# Side-chain recognition between a minibinder and a lytic transglycosylase

The target is a bacterial lytic transglycosylase.

Target sequence: MVRNETSLLNRSKYKFCFNNLWFSAILFITFFSAHYTWADIYRYVDENGTIHFTNVPTDSRYKLYIYSGHPHTKYSDSQYDHIIREVSAKYGVDTDLVRAVIKAESDFNPFVISRKGARGLMQLMPETARDMKVKNVFNPRENIEGGVKYLRRLLNMFNNNLPLTLAAYNAGENAVKEYNYKIPPYKETRDYIRKVLYYLREYKNRKALKERYR

Starting binder sequence: MSKEEVILRIVNMIYQLAKYLKIPFKIEFKEKDGKITVYIELDGEKFKFPFDENVLENVSEMRYDYVIRKEAEQ

Backbone model:
């Protein structure tokens, strides 16, 4: 007979209670490696007041703390404004565009590493970070400077065509060139462009509203 | 920055690393005699930091070194 019950931990995200039928099914699992989602964080506080966190809860006291890998740390959109203004002016890139790219790439979280290895506030791939002479990709100033420098290079390459620039930022400049200077038909890239342009519009609107109500 | 905000930044740093490398992690914030010590375990490897004004920088440096070392092992 095939054992087909999923690991308890694979199902634990929303549902810490099993149906009352758990008693009878029990018998038959287990050569599964534990298939934790790596996206979840579990937490408990013990009798000594020690706070425990893990992504692999081996103790029944652990309770789901963060679902789907979005720990709530308050990273303010304005936290890096002085760096963004300085670096944007240095490379001649619109400050709201830089904010929008940072928002879309990391939500202003300087510690993000993507599945493909992109790192930090502007999600620099290791090769890009090296080419832009970034020493510590998780340092906010170094990451923003490298990302803005790269963004300026792409703006020059594509004659300030923003959708093509954003496509190249996401998919690589060669992908845009190979598609005859058109946006490649990649869902991720099209979604990325849409997201950045949305945030850019929102930042422009915030500025317009402040001037109206000064 | 509040104690809670520092705790969450440490958890976020380690979580993002562990998610990327697909490894287990454990973090403990243990208070003794009015001082907090941070214990971090990454795939069985253990690290310890005092929870002082330098803790974010120290954990960030350990995290960077860990990533570089693990990527070099590919």
């Amino acid at each position: 007979m095939v054992r087909n019950e999923t690991s308890l931990l694979n199902r634990s995200k929303y549902k810490f209670c099993f149906n009352n039928l758990w008693f009878s099914a029990i018998l038959f699992i287990t050569f599964f490696s534990a298939h934790y989602t790596w996206a979840d964080i579990y937490r408990y506080v013990d009798e000594n007041g020690t706070i425990h966190f893990t992504n692999v809860p081996t103790d029944s006291r652990y309770k789901l703390y963060i679902y789907s890998g979005h720990p709530h740390t308050k990273y303010s959109d304005s936290q890096y404004d002085h760096i963004i203004r300085e670096v944007s002016a240095k490379y001649g890139v619109d400050t709201d565009l830089v904010r929008a790219v940072i928002k879309a790439e990391s939500d202003f979280n300087p510690f993000v590493i993507s599945r493909k290895g992109a790192r930090g506030l502007m999600q620099l791939m290791p090769e890009t970070a090296r080419d832009m002479k970034v020493k510590n990709v998780f340092n906010p100033r170094e990451n923003i400077e490298g990302g803005v420098k790269y963004l300026r290079r792409l703006l020059n390459m594509f004659n300030n065509n923003l959708p093509l620039t954003l496509a190249a930022y996401n998919a690589g400049e060669n992908a845009v060139k190979e598609y005859n200077y058109k946006i490649p038909p990649y869902k991720e890239t099209r979604d990325y462009i849409r997201k950045v342009l949305y945030y850019l519009r929102e930042y422009k609107n915030r500025k317009a509203l402040k001037e109206r109500y000064r | 920055m509040s104690k809670e905000e520092v705790i969450l930044r440490i958890v976020n740093m380690i979580y993002q690393l562990a998610k990327y490398l697909k490894i287990p992690f454990k973090i403990e914030f243990k208070e003794k005699d009015g001082k907090i010590t941070v214990y971090i375990e990454l795939d069985g490897e253990k690290f310890k930091f005092p929870f002082d004004e330098n803790v974010l920088e120290n954990v960030s440096e350990m995290r960077y070194d860990y990533v570089i070392r693990k990527e070099a092992e590919q």

All structures and binding effects described here are computed, not measured.

## 1. E28L

With E28L in place, predicted binding stays level. Glu28, on the binder's first strand, rests against target His52; leucine keeps that contact and also reaches Thr50. The added packing brings no evident benefit, so the starting design remains the reference.

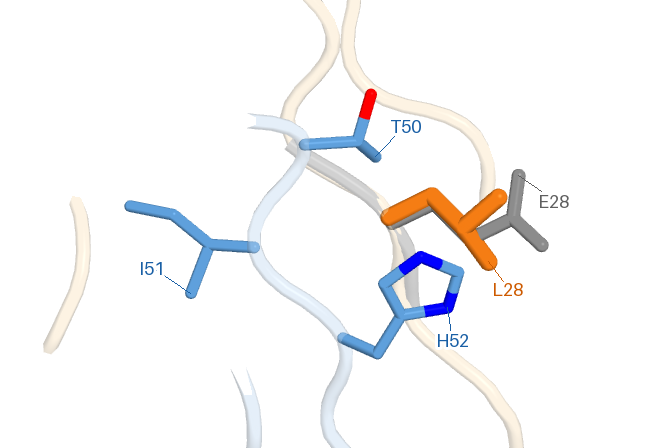
E28L, with the old side chain gray, the new one orange, and target Thr50, Ile51 and His52 blue. Dashes in these pictures mark polar contacts in a single prediction; the text goes by what most predictions agree on, which may be fewer bonds.

## 2. Y64N

Y64N is likely neutral for binding. In the binder's second helix, Tyr64 hydrogen-bonds to the backbone of target Lys135 and lies against Phe138. Asparagine retains only the Phe138 contact, suggesting that the hydrogen bond is dispensable. The reference is unchanged.

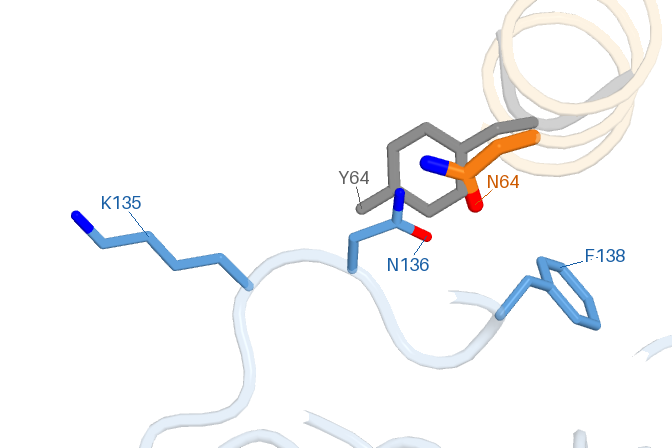
Y64N beside target Lys135, Asn136 and Phe138.

## 3. L8P+F25K+K26R

After L8P+F25K+K26R, the binder likely binds far more loosely. In the reference, binder Leu8 touches target Tyr65, while binder Phe25 sits among target Ile41, Phe53, Thr54 and Asn55; binder Lys26 is peripheral.

The variant cannot be placed reliably on the target and is dropped. Proline may disrupt the first helix, and lysine may suit the partly nonpolar site poorly, but their effects cannot be separated.

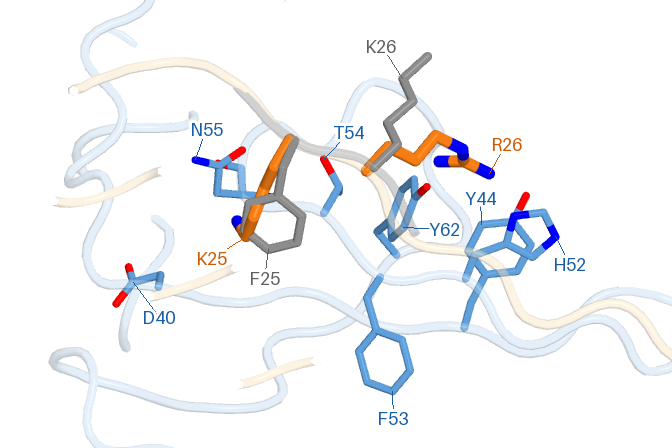
F25K and K26R, overlaid on the reference pose, near target Phe53, Thr54 and Asn55.

## 4. N12D

If N12D is applied, binding is expected to rise sharply. Asn12, in the binder's first helix, hydrogen-bonds to target Tyr75 and Asn109. Aspartate keeps both partners and exchanges packing against target Pro71 for Tyr67. Since the side chains are similar in size, the gain may come from the carboxylate being a stronger hydrogen-bond acceptor than the amide. This variant becomes the reference.

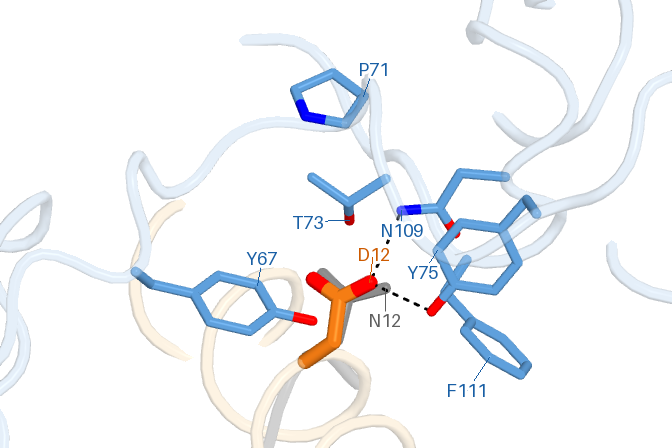
N12D among target Tyr67, Pro71, Tyr75 and Asn109.

## 5. E5S+Q16K+I27S

Upon E5S+Q16K+I27S, the complex is predicted to form much less readily. Binder position 5 has no lasting contact in either form. Binder Gln16 lies against target Phe111 and Val112, whereas lysine hydrogen-bonds to His72 instead. Binder Ser27 preserves the backbone pairing with target Phe53, although serine favors strands less than isoleucine does.

Elsewhere, binder Asp12, Tyr20 and Phe29 lose contact with target Asn109, Gly117 and Ile51, respectively. No single substitution can be blamed, and none is kept.

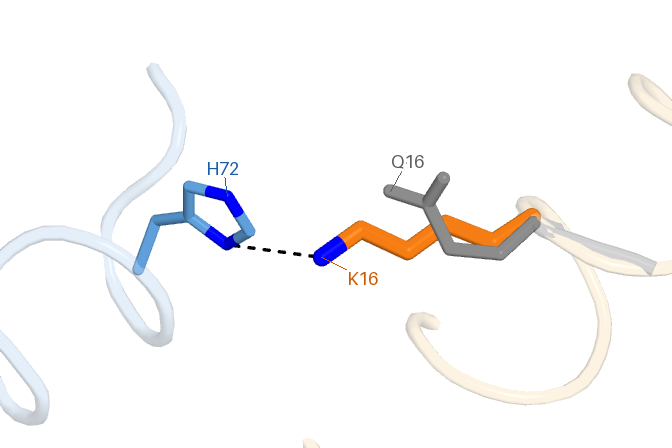
Q16K and target His72, with the old binder overlaid on the new pose.

## 6. V67L

With V67L in place, modelled binding rises. Val67, in the binder's second helix, only grazes target Arg119, while leucine packs against Phe138. Its longer side chain plausibly brings nonpolar surface within reach of the target. V67L joins N12D in the reference.

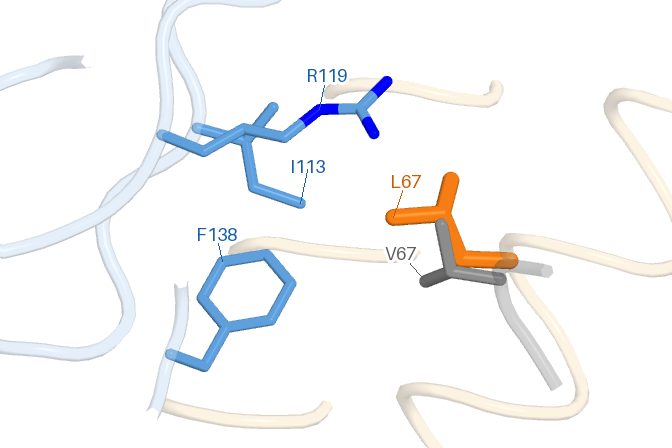
V67L near target Ile113, Arg119 and Phe138.

## 7. R9Y+Q16N+K22E

R9Y+Q16N+K22E is likely very detrimental relative to the reference. Tyrosine at binder position 9 keeps arginine's contact with target Tyr75 and adds Lys74 and Phe111. Binder loop residue 22 still meets target Trp38 despite its reversed charge, but the shorter Asn16 of the binder scarcely reaches target Phe111 and Val112.

Lost packing at position 16 is a possible cause, shared with variant 5, though removing positive charges may also matter. The reference stands.

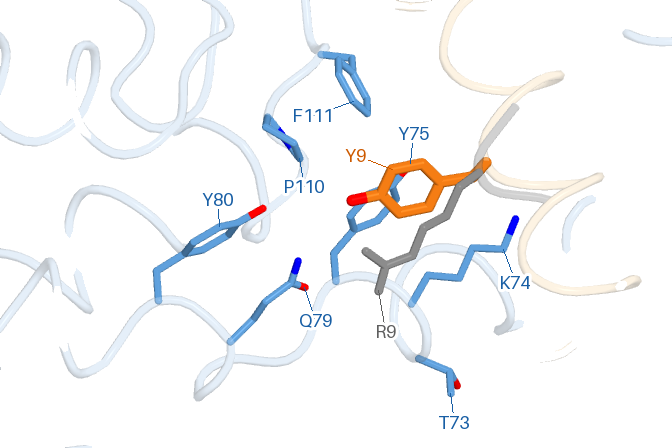
R9Y beside target Lys74, Tyr75 and Phe111.

## 8. F25E+Y64N+E71P

After F25E+Y64N+E71P, the binder likely holds far more weakly. No dependable bound arrangement emerges, and the variant is discarded. F25E puts a charge where the binder's ring met target Ile41 and Phe53. E71P removes a salt bridge to target Arg119 and introduces proline into the second helix. Y64N appeared harmless alone, so suspicion falls on the other two.

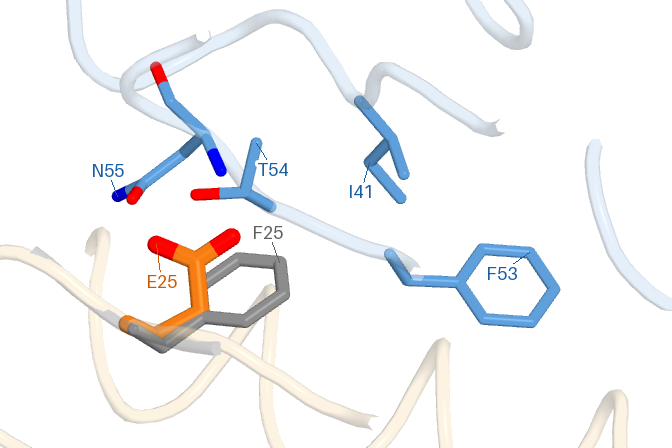
F25E, overlaid on the reference pose, with target Ile41, Phe53, Thr54 and Asn55.

## 9. D12H

If D12H is applied, predicted binding drops steeply. In the current reference, binder Asp12 hydrogen-bonds to target His72, Thr73, Tyr75 and Asn109. Histidine gives up this network to bond and pack with target Tyr67, and binder Gln16 loses target Phe111. New packing elsewhere does not compensate.

Together with variant 4, this suggests that the site prefers a compact, negatively charged acceptor to an amide or an imidazole. The binder keeps Asp12.

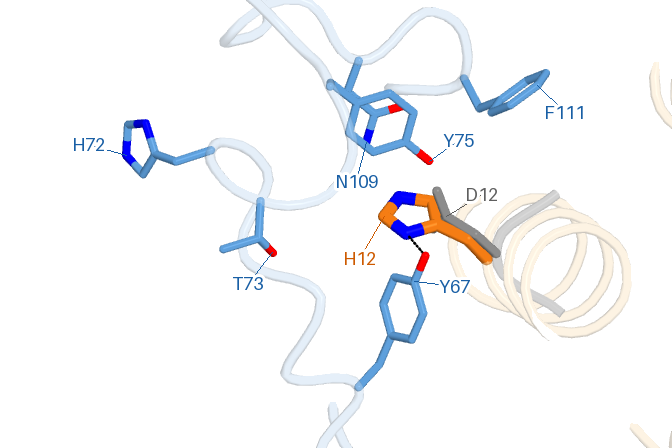
D12H among target Tyr67, His72, Thr73, Tyr75 and Asn109.

## 10. L8E+E28L+R63A

Upon L8E+E28L+R63A, the complex is expected to form more readily. Binder Glu8 largely relinquishes leucine's contact with target Tyr65, and binder Leu28 again spans target Thr50 and His52. In the second helix, Ala63 keeps contact with target Phe138 but loses arginine's packing and backbone hydrogen bond to target Phe111.

Binder Arg9 now reaches that phenylalanine, and binder Ser60 bonds to target Asn136, while binder Pro24 loses its packing. These exchanges do not clearly explain the gain. E28L was neutral alone and the others are untested singly, so the credit belongs to the set, which enters the reference.

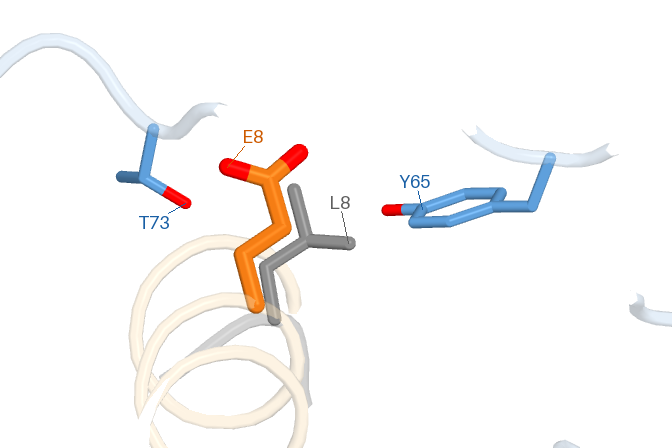
L8E near target Tyr65 and Thr73.

## 11. Y15H

With Y15H in place, computed binding holds steady. Like tyrosine, histidine at this first-helix position hydrogen-bonds to the backbone of target Ala39 and contacts Ala39 and Ile41. The smaller polar ring apparently does the same job. The reference retains Tyr15.

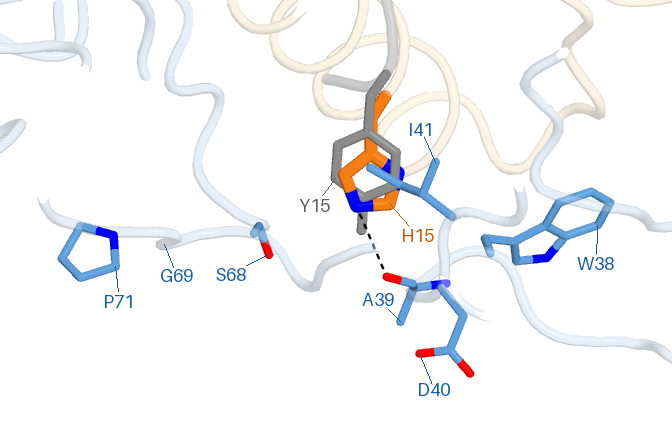
Y15H beside target Trp38, Ala39 and Ile41.

## 12. F25W

F25W is likely neutral relative to the reference. Tryptophan covers the same target residues as phenylalanine, Ile41 and Phe53 through Asn55, and the backbone hydrogen bonds to Thr54 and Asn55 persist. The site seems to accommodate a larger ring without rewarding it, and the substitution is not adopted.

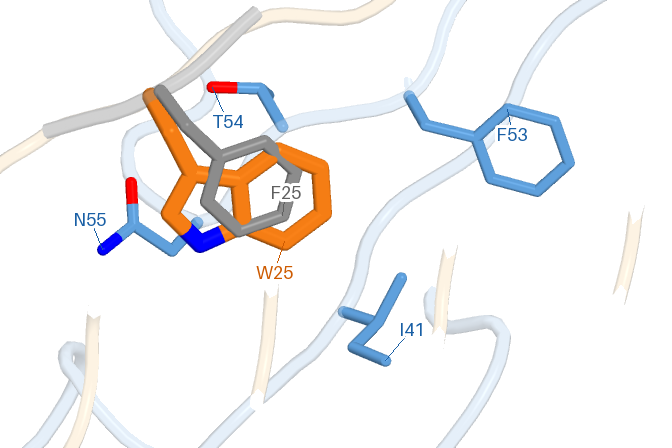
F25W against target Ile41, Phe53, Thr54 and Asn55.

## 13. A63E

After A63E, the binder likely binds much more loosely. Binder Ala63 touches target Phe138, whereas glutamate finds no stable partner. The binder shifts, and its Arg9 loses target Tyr75, Gln79 and Phe111. Because the larger arginine fitted here earlier, negative charge beside an aromatic surface is a more plausible cause than bulk. Ala63 stays in the reference.

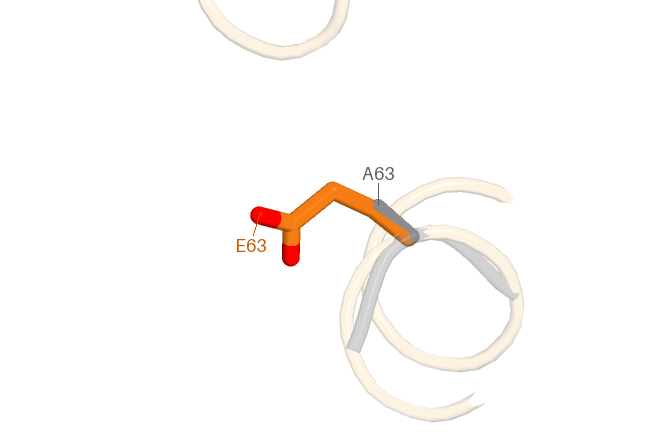
A63E, with the old binder overlaid on the new pose and no target residue near enough to draw.

## 14. Y15Q+F25V+S60T

If Y15Q+F25V+S60T is applied, binding is predicted to stay flat. Binder Gln15 preserves tyrosine's contacts and adds target Ile66. Binder Val25 keeps the backbone hydrogen bonds but packs only against target Asn55. Threonine at binder position 60 trades the bond to target Asn136 for contact with Phe138.

Binder Asp12 also exchanges target Asn109 for Thr73. Gains may offset losses, but a ring at position 25 appears unnecessary in this combination. The reference is unchanged.

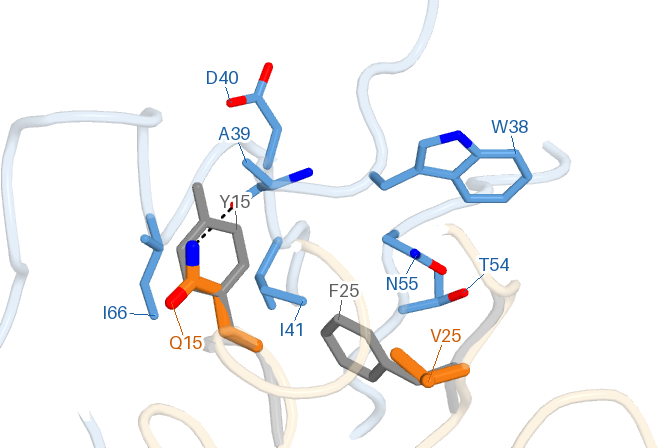
Y15Q and F25V with target Ala39, Ile41, Asn55 and Ile66.

## 15. P24E

Upon P24E, the modelled complex forms as readily as before. Pro24, in the binder loop preceding the first strand, only brushes target Asn55 and Val56. Glutamate rests against Val56, while binder Lys19 loses target Trp38. This peripheral position seems tolerant, and the substitution is not carried forward.

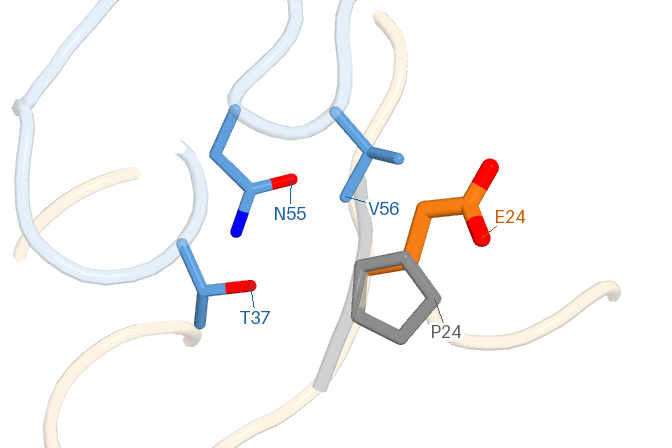
P24E near target Thr37, Asn55 and Val56.

## The final design and what the target wants

The best design is variant 10, carrying L8E+N12D+E28L+R63A+V67L, and it is predicted to bind far better than the start.

Final binder sequence: MSKEEVIERIVDMIYQLAKYLKIPFKILFKEKDGKITVYIELDGEKFKFPFDENVLENVSEMAYDYLIRKEAEQ

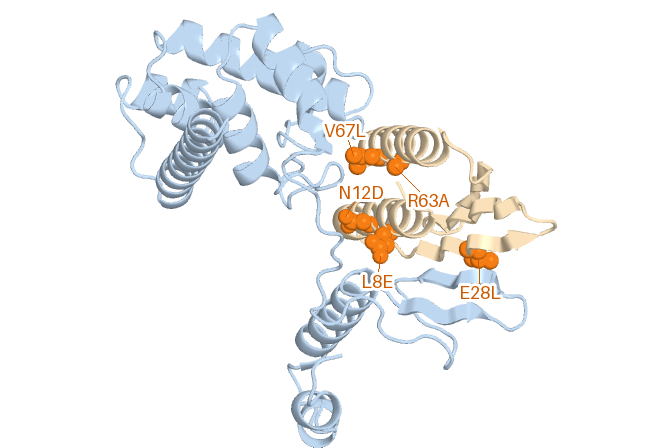
The final complex, with the target pale blue, the binder pale orange and side chains differing from the start as orange spheres.

The predictions most clearly favor aspartate at binder position 12, hydrogen-bonded to target Tyr75 and Asn109. Along the same helix, Arg9, Met13 and Gln16 cover target Phe111, and position 15 accepts tyrosine, histidine or, in combination, glutamine, each bonding to the backbone of target Ala39.

On the binder's second helix, they favor alanine at 63 against target Phe138 and leucine at 67, which in the final complex rests against target Arg119, the salt-bridge partner of binder Glu71.

The binder's first strand pairs with the target through backbone hydrogen bonds at positions 25, 27 and 29. A nonpolar side chain suits position 25, although extra bulk there, or extra packing at 28 alone, brings no predicted gain.

The predictions argue directly against histidine at 12 and glutamate at 63. Charged residues at 25, prolines in the helices and replacements of Gln16 also warrant caution, though that evidence comes only from combined substitutions.